# A minibinder interface on the adapter protein ClpS

A tryptophan set in a strand marks one edge of a binding site otherwise built from helices and loops. The target is ClpS, the ATP-dependent Clp protease adapter protein from Actinomycetes, and the binder is a 93-residue miniprotein. All structures and binding outcomes here are computed, not measured.

Target sequence: MGPVSGTAPVELERPETDDVVLPDTPWITIVWNDPINLMSYVTYVFQTYFSYPRKKAEKLMMDVHKRGKAIVSSGSREEMERDVEAMHSYGLWATLEKSGKGGRGGRGGDGKSGDV

Starting binder: DDDEREERLSEELDAVSERLFKKLIKRIRKAYRHKGPHGREEWRRVVREFFREFRQKFKEKIKKIIERYIREYDDDDNEELLEDLYKYFVIPQ

Predicted starting complex, target first:
Amino acid sequence: MGPVSGTAPVELERPETDDVVLPDTPWITIVWNDPINLMSYVTYVFQTYFSYPRKKAEKLMMDVHKRGKAIVSSGSREEMERDVEAMHSYGLWATLEKSGKGGRGGRGGDGKSGDV
Amino acid sequence: DDDEREERLSEELDAVSERLFKKLIKRIRKAYRHKGPHGREEWRRVVREFFREFRQKFKEKIKKIIERYIREYDDDDNEELLEDLYKYFVIPQ
């Protein structure tokens, strides 16, 4: 039975370590370039599913086009699994990955104003 | 006035594209439901066949709309904008 040194059972004084558990990095959905799809179609999918404004959807599409991939959303694993499946249902290739940093392409706002 | 014209052009091109894309999505989802996510090659084939069938007509329709706007607003800035819009709507990834 090894000592339990990883937990902070000592409550008398806060250690200099903040005991800050770094938040789990968010999960991300990555959409990959696929030359069978039109630029306008990719933009349309991002606007339709994510309710992103056109400027954001076009930026992500250009990342897919020019860089081969884009982080299109971030969040919980379950949310990203749904987003990946949705991309496949639109005919876009997408994968799930645990990010080592906060996702830049997090899910758009609440998306209530967008049409789907 | 020029901004308003460009917006109407963009909206018209979007409307034409949306009708086509809705048809495509319907076909992809039919294939997707049959094979699930493991059927990537199946829905990629569906996309490829769809565009083979409709891409020429789509290109012609986009071109007609753009040419109508050029004819109505004959200036150099319109031509460059319209070429960029054409590329956006019909260029594969």

Each step applies several swaps to the working design, the best binder so far. Swapped residues always belong to the binder.

## Helices 2 and 3

Step 1 swaps valine 47 to isoleucine in helix 2 and phenylalanine 89 to valine in helix 3. The old residues touch target Ile36 and Ser40, respectively. Estimated affinity is far below that of the working design. No reliable pose emerges, so the contacts offer no explanation.

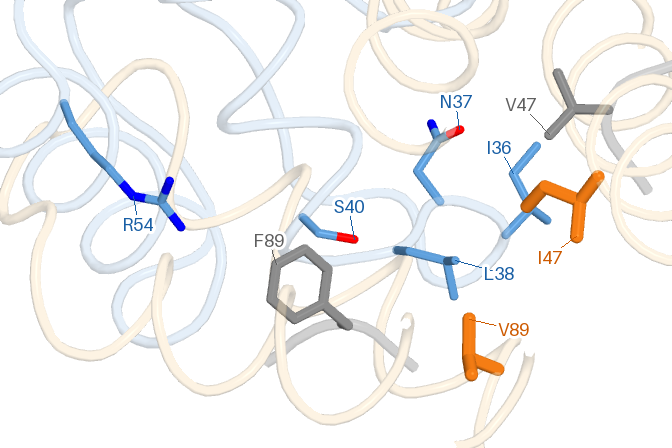
Valine 47 to isoleucine and phenylalanine 89 to valine are overlaid on the earlier pose near target Ile36 and Ser40, with old side chains gray, new ones orange and target residues blue. Dashes in these pictures mark polar contacts in a single prediction; some don't hold up in repeat predictions, and the text doesn't count them.

Step 2 swaps serine 10 to glutamate, phenylalanine 51 to leucine, tyrosine 88 to phenylalanine and glutamine 93 to asparagine. On the target, the serine grazes Arg54, the phenylalanine meets Leu38, the tyrosine hydrogen-bonds to Ser40 and Thr43, and the terminal glutamine bonds to Asn37 and His65. The modelled complex is about equally stable, and the working design stays. Binder Phe88 and Asn93 keep backbone bonds to target Ser40 and Asn37, which may make the lost hydroxyl and shorter amide tolerable.

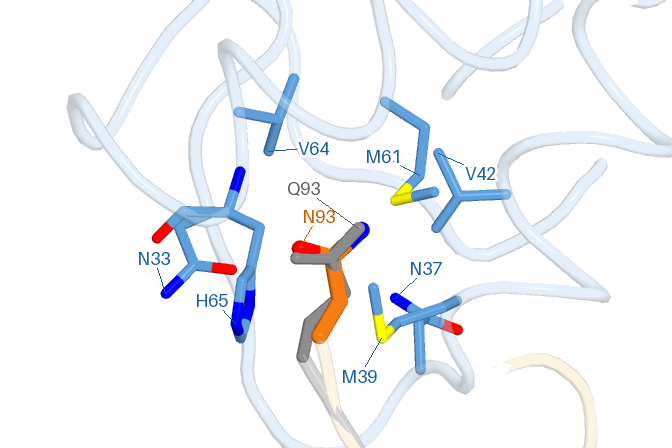
Glutamine 93 to asparagine is shown beside target Asn37, Met39, Val42 and His65.

Step 3 swaps arginine 29 to glutamate and tyrosine 88 to arginine. The helix 1 arginine hydrogen-bonds to target Tyr90, while the tyrosine rests against target Met39, Ser40, Thr43 and Met61. The variant is predicted to be a much poorer binder, and its placement is uncertain. A flexible, charged chain may substitute badly for a ring beside the methionines.

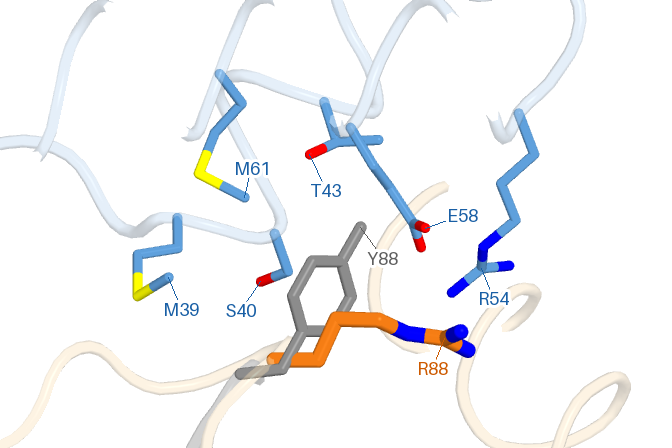
Tyrosine 88 to arginine is overlaid on the earlier pose near target Met39, Thr43 and Met61.

## Helix 1 and the target's tyrosines

Step 4 swaps phenylalanine 21 to serine and phenylalanine 51 to valine. The first ring lies against target Ser40, Tyr41 and Tyr44, the second against Leu38. Estimated affinity falls sharply. The binder shifts, its Ser21 reaching only target Tyr44 and its Val51 moving to Ile36. Removing both rings probably leaves too little nonpolar surface to hold the pose.

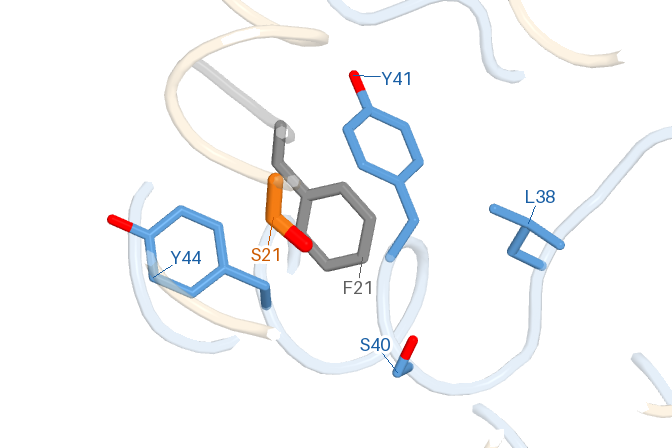
Phenylalanine 21 to serine is shown beside target Ser40, Tyr41 and Tyr44.

Step 5 swaps glutamate 18 to aspartate, phenylalanine 21 to leucine, tyrosine 32 to arginine and phenylalanine 89 to methionine. The first two old residues share target Tyr44, the tyrosine hydrogen-bonds to target Glu85, and the last touches target Ser40. The computed complex is far less stable and has no dependable geometry. With three rings removed together, the cause cannot be located.

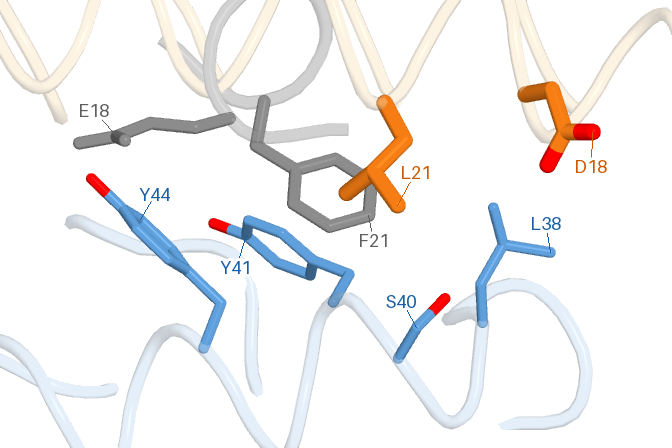
Phenylalanine 21 to leucine and glutamate 18 to aspartate are shown near target Tyr41 and Tyr44.

Step 6 swaps phenylalanine 21 to leucine and isoleucine 25 to leucine. Both old residues contact target Tyr41 and Tyr44, and the isoleucine also reaches Tyr90. The result is predicted to be a much weaker binder, with no trustworthy pose. Both positions remain hydrophobic, suggesting that shape matters on this aromatic patch.

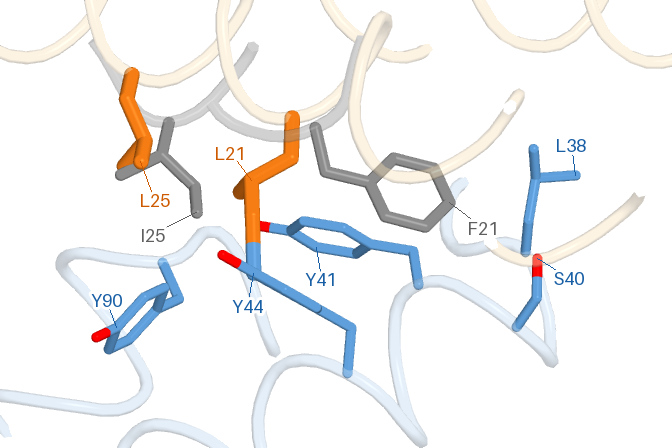
Phenylalanine 21 to leucine and isoleucine 25 to leucine are shown near target Tyr41, Tyr44 and Tyr90.

Step 7 swaps glutamate 18 to leucine and phenylalanine 21 to leucine, both at positions touching target Tyr44. Estimated affinity is far lower, and the pose is unresolved. Binder Leu21 is common to these three losses, although it never appears alone.

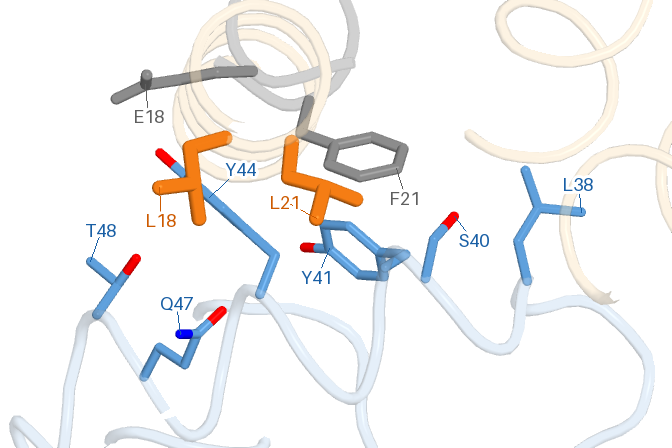
Phenylalanine 21 to leucine and glutamate 18 to leucine are overlaid on the earlier pose near target Tyr41 and Tyr44.

## The tail and the faces of helices 1 and 2

Step 8 swaps glutamate 18 to histidine and isoleucine 91 to alanine. The glutamate touches target Tyr44, and the isoleucine, in the C-terminal tail, makes a backbone hydrogen bond with target Met39. The modelled complex is more stable, and this variant becomes the working design. Both contacts persist, while binder Pro92 and Gln93 gain target Pro35 and Val64, respectively. Histidine may suit the tyrosine ring, or alanine may let the tail settle closer.

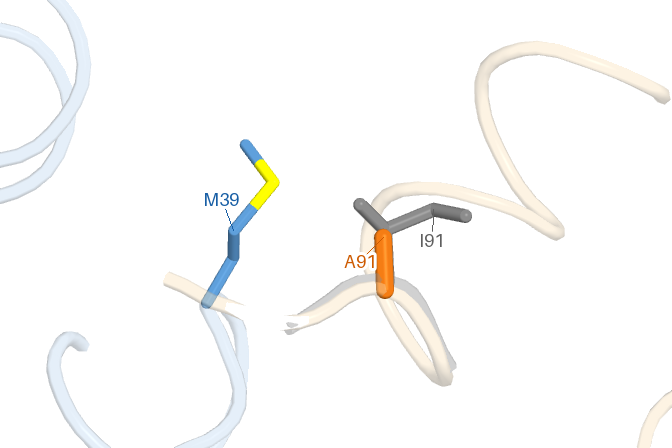
Isoleucine 91 to alanine is shown beside target Met39.

Step 9 swaps isoleucine 25 to glutamate and arginine 44 to serine. The isoleucine sits among target Tyr41, Tyr44 and Tyr90, and the arginine forms a salt bridge with target Asp34. Predicted binding is essentially unchanged, and neither swap is kept. Binder Ser44 only brushes the aspartate, but Glu25 hydrogen-bonds to target Tyr44, perhaps offsetting the lost bridge.

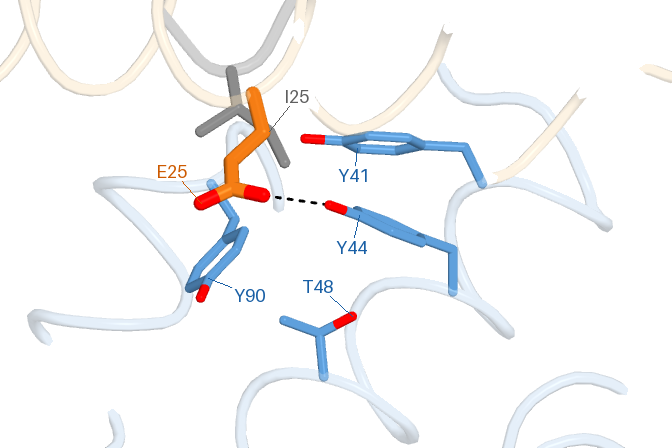
Isoleucine 25 to glutamate is shown among target Tyr41, Tyr44 and Tyr90.

Step 10 swaps lysine 22 to arginine, arginine 29 to glutamate, glycine 36 to leucine and phenylalanine 51 to methionine. On the target, the lysine grazes Tyr44, the arginine bonds to Tyr90 and the phenylalanine touches Leu38; the loop glycine has no lasting contact. Estimated affinity rises, and all four swaps enter the working design.

Binder Arg22 now lies against target Tyr44 and binder Met51 against Tyr41, while binder Glu29 and Leu36 make no persistent contact. Helix 2 gains contacts along target His88 to Tyr90 as helix 1 sheds some. Flexible chains fitting against the tyrosines may explain the gain, though no swap is isolated. Glu29's presence here also points to Arg88 as the likelier liability in step 3.

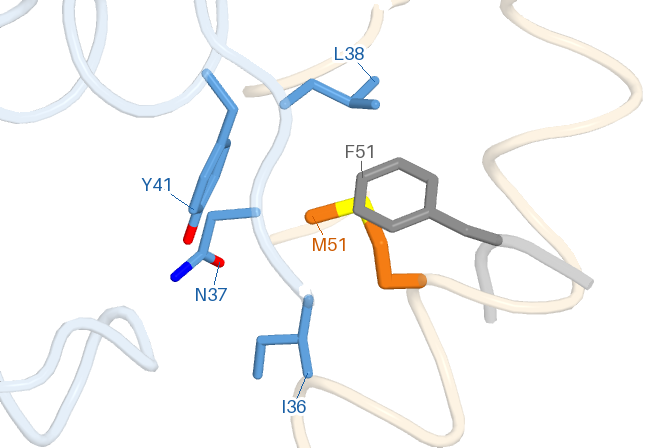
Phenylalanine 51 to methionine is shown near target Leu38 and Tyr41.

Step 11 swaps phenylalanine 21 to glutamate, arginine 22 to glutamate, isoleucine 25 to leucine and alanine 91 to lysine. The first three old residues cover the target's tyrosines, and the alanine bonds to the backbone of target Met39. The computed complex is much less stable, without a credible pose. Burying carboxylates against the aromatic patch is plausibly costly.

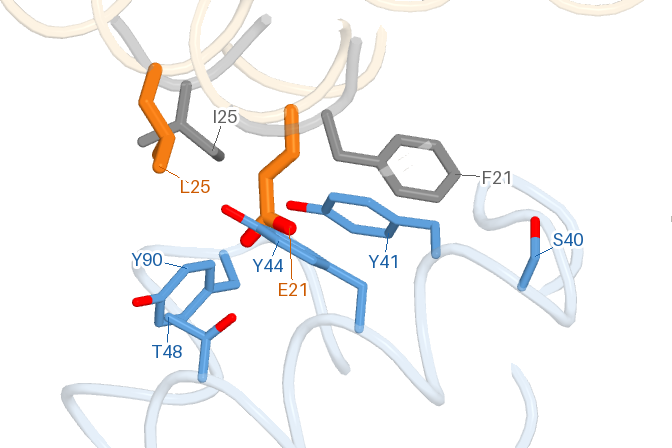
Phenylalanine 21 to glutamate and isoleucine 25 to leucine are overlaid on the earlier pose near target Tyr41, Tyr44 and Tyr90.

## Aromatic residues across the three helices

Step 12 swaps tryptophan 43 to tyrosine, valine 47 to isoleucine, phenylalanine 58 to asparagine and lysine 87 to threonine. In order, the old residues meet target His88 and Ser89, Tyr90 and Gly91, Leu38, and, marginally, Met39. The variant is predicted to bind far more weakly and cannot be placed reliably. Binder Ile47 recurs from step 1, hinting at limited room, but the other swaps could equally be responsible.

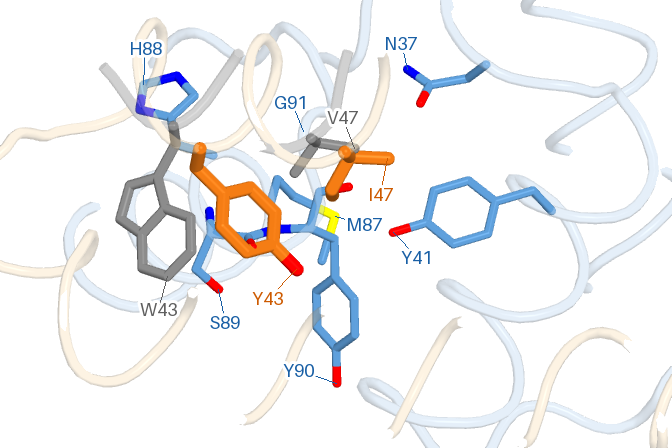
Valine 47 to isoleucine and tryptophan 43 to tyrosine are overlaid on the earlier pose near target His88, Tyr90 and Gly91.

Step 13 swaps arginine 22 to tryptophan, phenylalanine 58 to valine, lysine 87 to leucine and tyrosine 88 to leucine. The first three touch target Tyr44, Leu38 and, faintly, Met39, while the tyrosine spans target Met39, Ser40, Arg54 and Met61. Estimated affinity drops steeply, and no clear pose remains. The result fits a need for a ring at binder position 88, where only phenylalanine appears tolerated as a substitute.

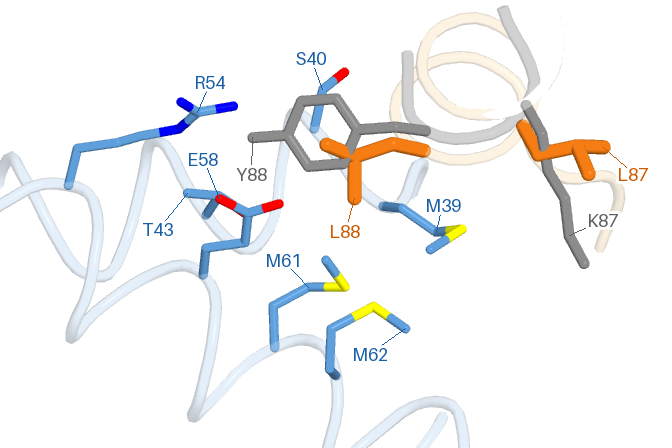
Tyrosine 88 to leucine and lysine 87 to leucine are overlaid on the earlier pose near target Met39, Arg54 and Met61.

Step 14 swaps phenylalanine 21 to leucine and tryptophan 43 to histidine. The phenylalanine contacts target Ser40, Tyr41 and Tyr44, and the tryptophan contacts target His88 and Ser89. The modelled complex is far less stable. Binder Leu21 keeps the same partners, while His43 trades packing for a hydrogen bond to the backbone of target Ser89. Both smaller side chains probably bury less surface.

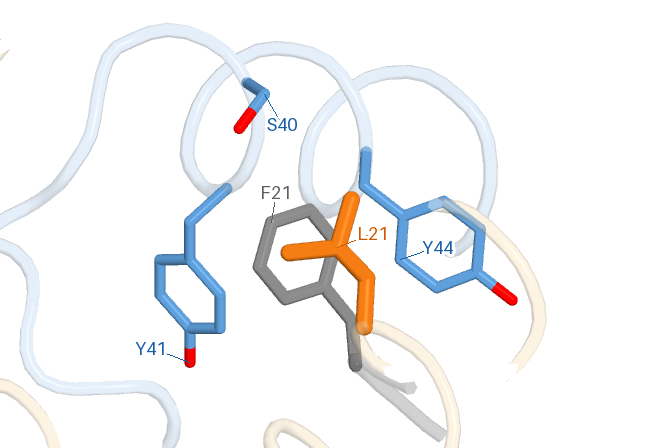
Phenylalanine 21 to leucine is shown beside target Ser40, Tyr41 and Tyr44.

## The C-terminus and the target loop

Step 15 swaps serine 10 to glutamate, histidine 18 to leucine, tryptophan 43 to asparagine and glutamine 93 to phenylalanine. On the target, the serine skims Arg54, the histidine bonds to Gln47, the tryptophan meets His88 and Ser89, and the glutamine bonds to Asn33, Asn37, Met61 and His65. The variant is predicted to be a much poorer binder. The pose moves, the first three positions lack stable contacts, and binder Phe93 touches only target Asp34. Several anchors appear to give way together.

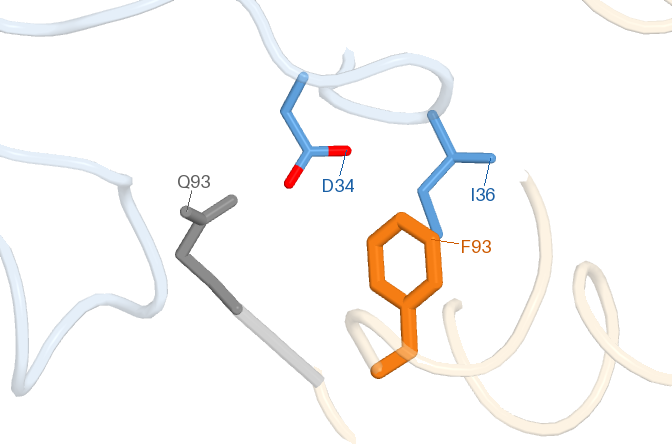
Glutamine 93 to phenylalanine is shown near target Asp34 and Ile36, with the old binder overlaid on the new pose.

Step 16 swaps arginine 48 to asparagine and glutamine 93 to threonine. The arginine rests on target Ile36, and the glutamine lies between the target's Asn33 to Asn37 loop and His65. Estimated affinity is close to that of the working design, which is retained. Binder Asn48 keeps the Ile36 contact, and Thr93 hydrogen-bonds to target Asn33, Asp34 and Asn37. A compact polar residue apparently satisfies this loop.

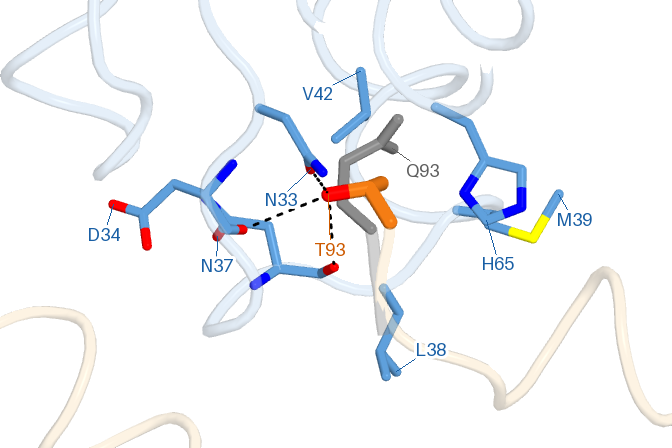
Glutamine 93 to threonine is shown beside target Asn33, Asp34 and Asn37.

Step 17 swaps arginine 40 to isoleucine, valine 47 to proline, arginine 55 to lysine and glutamine 93 to tyrosine. In order, the old residues engage target His88 and Trp93, Tyr90 and Gly91, Ile36 and Leu38, and the pocket by Asn37. The computed complex is less stable. Binder Ile40 and Lys55 keep their partners, but binder Arg44 loses its salt bridge to target Asp34. Binder Tyr93 packs broadly with fewer hydrogen bonds, and Pro47, now touching only target Gly91, may strain helix 2.

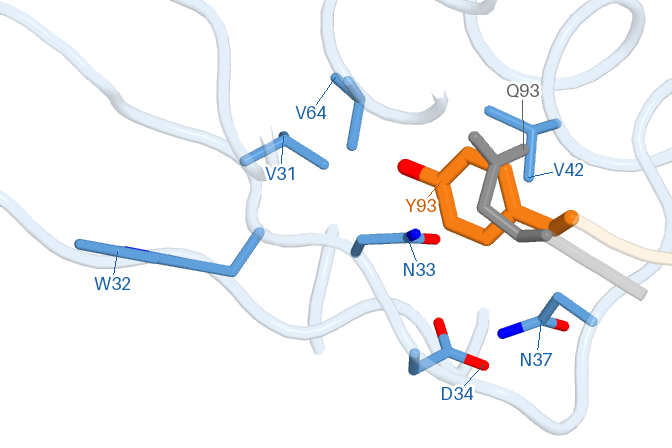
Glutamine 93 to tyrosine is shown among target Asn33, Asp34, Asn37 and Val64.

## The tail and the helical contacts near target Ser40

Step 18 swaps phenylalanine 21 to leucine, methionine 51 to glutamine, alanine 91 to valine and proline 92 to alanine. The first two old residues share target Tyr41, and the tail pair meets target Met39 and Pro35. Predicted binding is far weaker, with no settled pose. Losing proline could loosen the tail, but binder Leu21 accompanies a large loss wherever it appears.

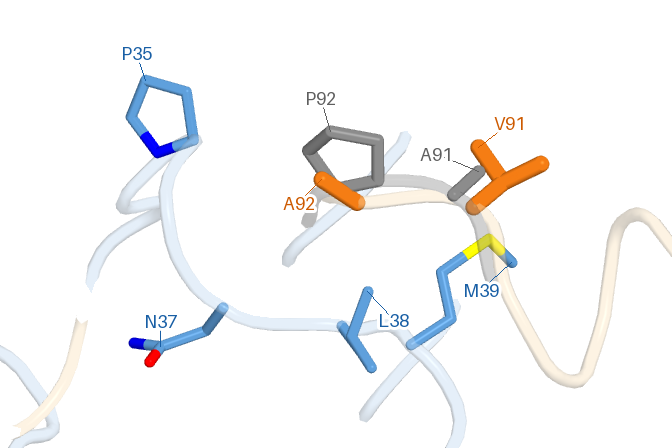
Proline 92 to alanine and alanine 91 to valine are shown near target Pro35 and Met39.

Step 19 swaps serine 10 to glutamate, phenylalanine 21 to tyrosine, arginine 48 to glutamine and phenylalanine 89 to leucine. The serine grazes target Arg54, the arginine touches target Ile36, and both phenylalanines contact target Ser40. Estimated affinity is far lower. Binder Tyr21 adds hydrogen bonds to target Ser40 and Tyr41, yet binder Leu89 no longer packs against that serine and Tyr88 loses its backbone bond to it. The added hydroxyl or the missing ring may unseat helix 3.

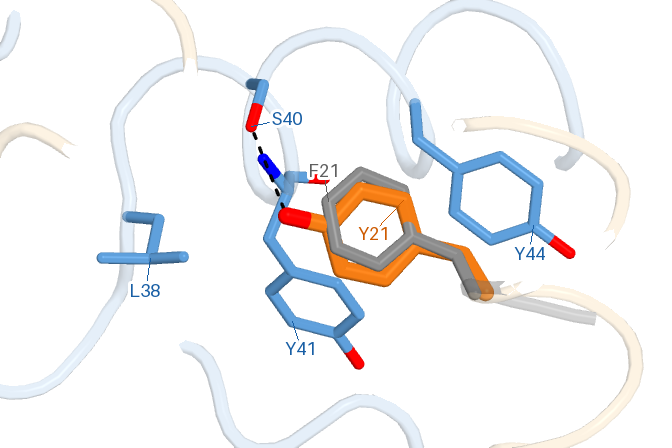
Phenylalanine 21 to tyrosine is shown beside target Ser40, Tyr41 and Tyr44.

## What the target wants from a binder

The best design carries the swaps from steps 8 and 10: His18, Arg22, Glu29, Leu36, Met51 and Ala91. It is predicted to bind far better than the starting design, with a confidently modelled interface.

Final binder: DDDEREERLSEELDAVSHRLFRKLIKRIEKAYRHKLPHGREEWRRVVREFMREFRQKFKEKIKKIIERYIREYDDDDNEELLEDLYKYFVAPQ

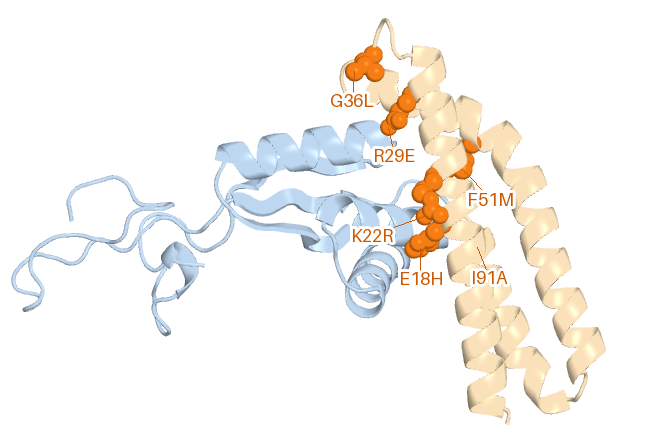
The final complex shows the target in pale blue, the binder in pale orange and side chains that differ from the start as orange spheres.

Because swaps always come in groups, preferences at single positions are inferences. The predictions favor phenylalanine at binder position 21, against target Ser40, Tyr41 and Tyr44; every variant replacing it fares far worse, even with tyrosine. Binder His18, Arg22 and Met51 suit the same tyrosines, while position 25 appears to accept isoleucine or glutamate.

On helix 2, the predictions favor tryptophan at 43 and valine at 47 along target His88 to Gly91, with phenylalanine at 58 against target Leu38. On helix 3, they favor an aromatic ring at 88 and phenylalanine at 89, both at target Ser40. The tail is predicted to do best with alanine at 91, proline at 92 and a polar glutamine, asparagine or threonine at 93, its backbone bonding to target Met39 and Asn37.

The predictions disfavor shrinking the aromatic residues at 21, 43, 58 and 89, placing arginine or leucine at 88, putting isoleucine or proline at 47, and ending the tail with a bulky ring.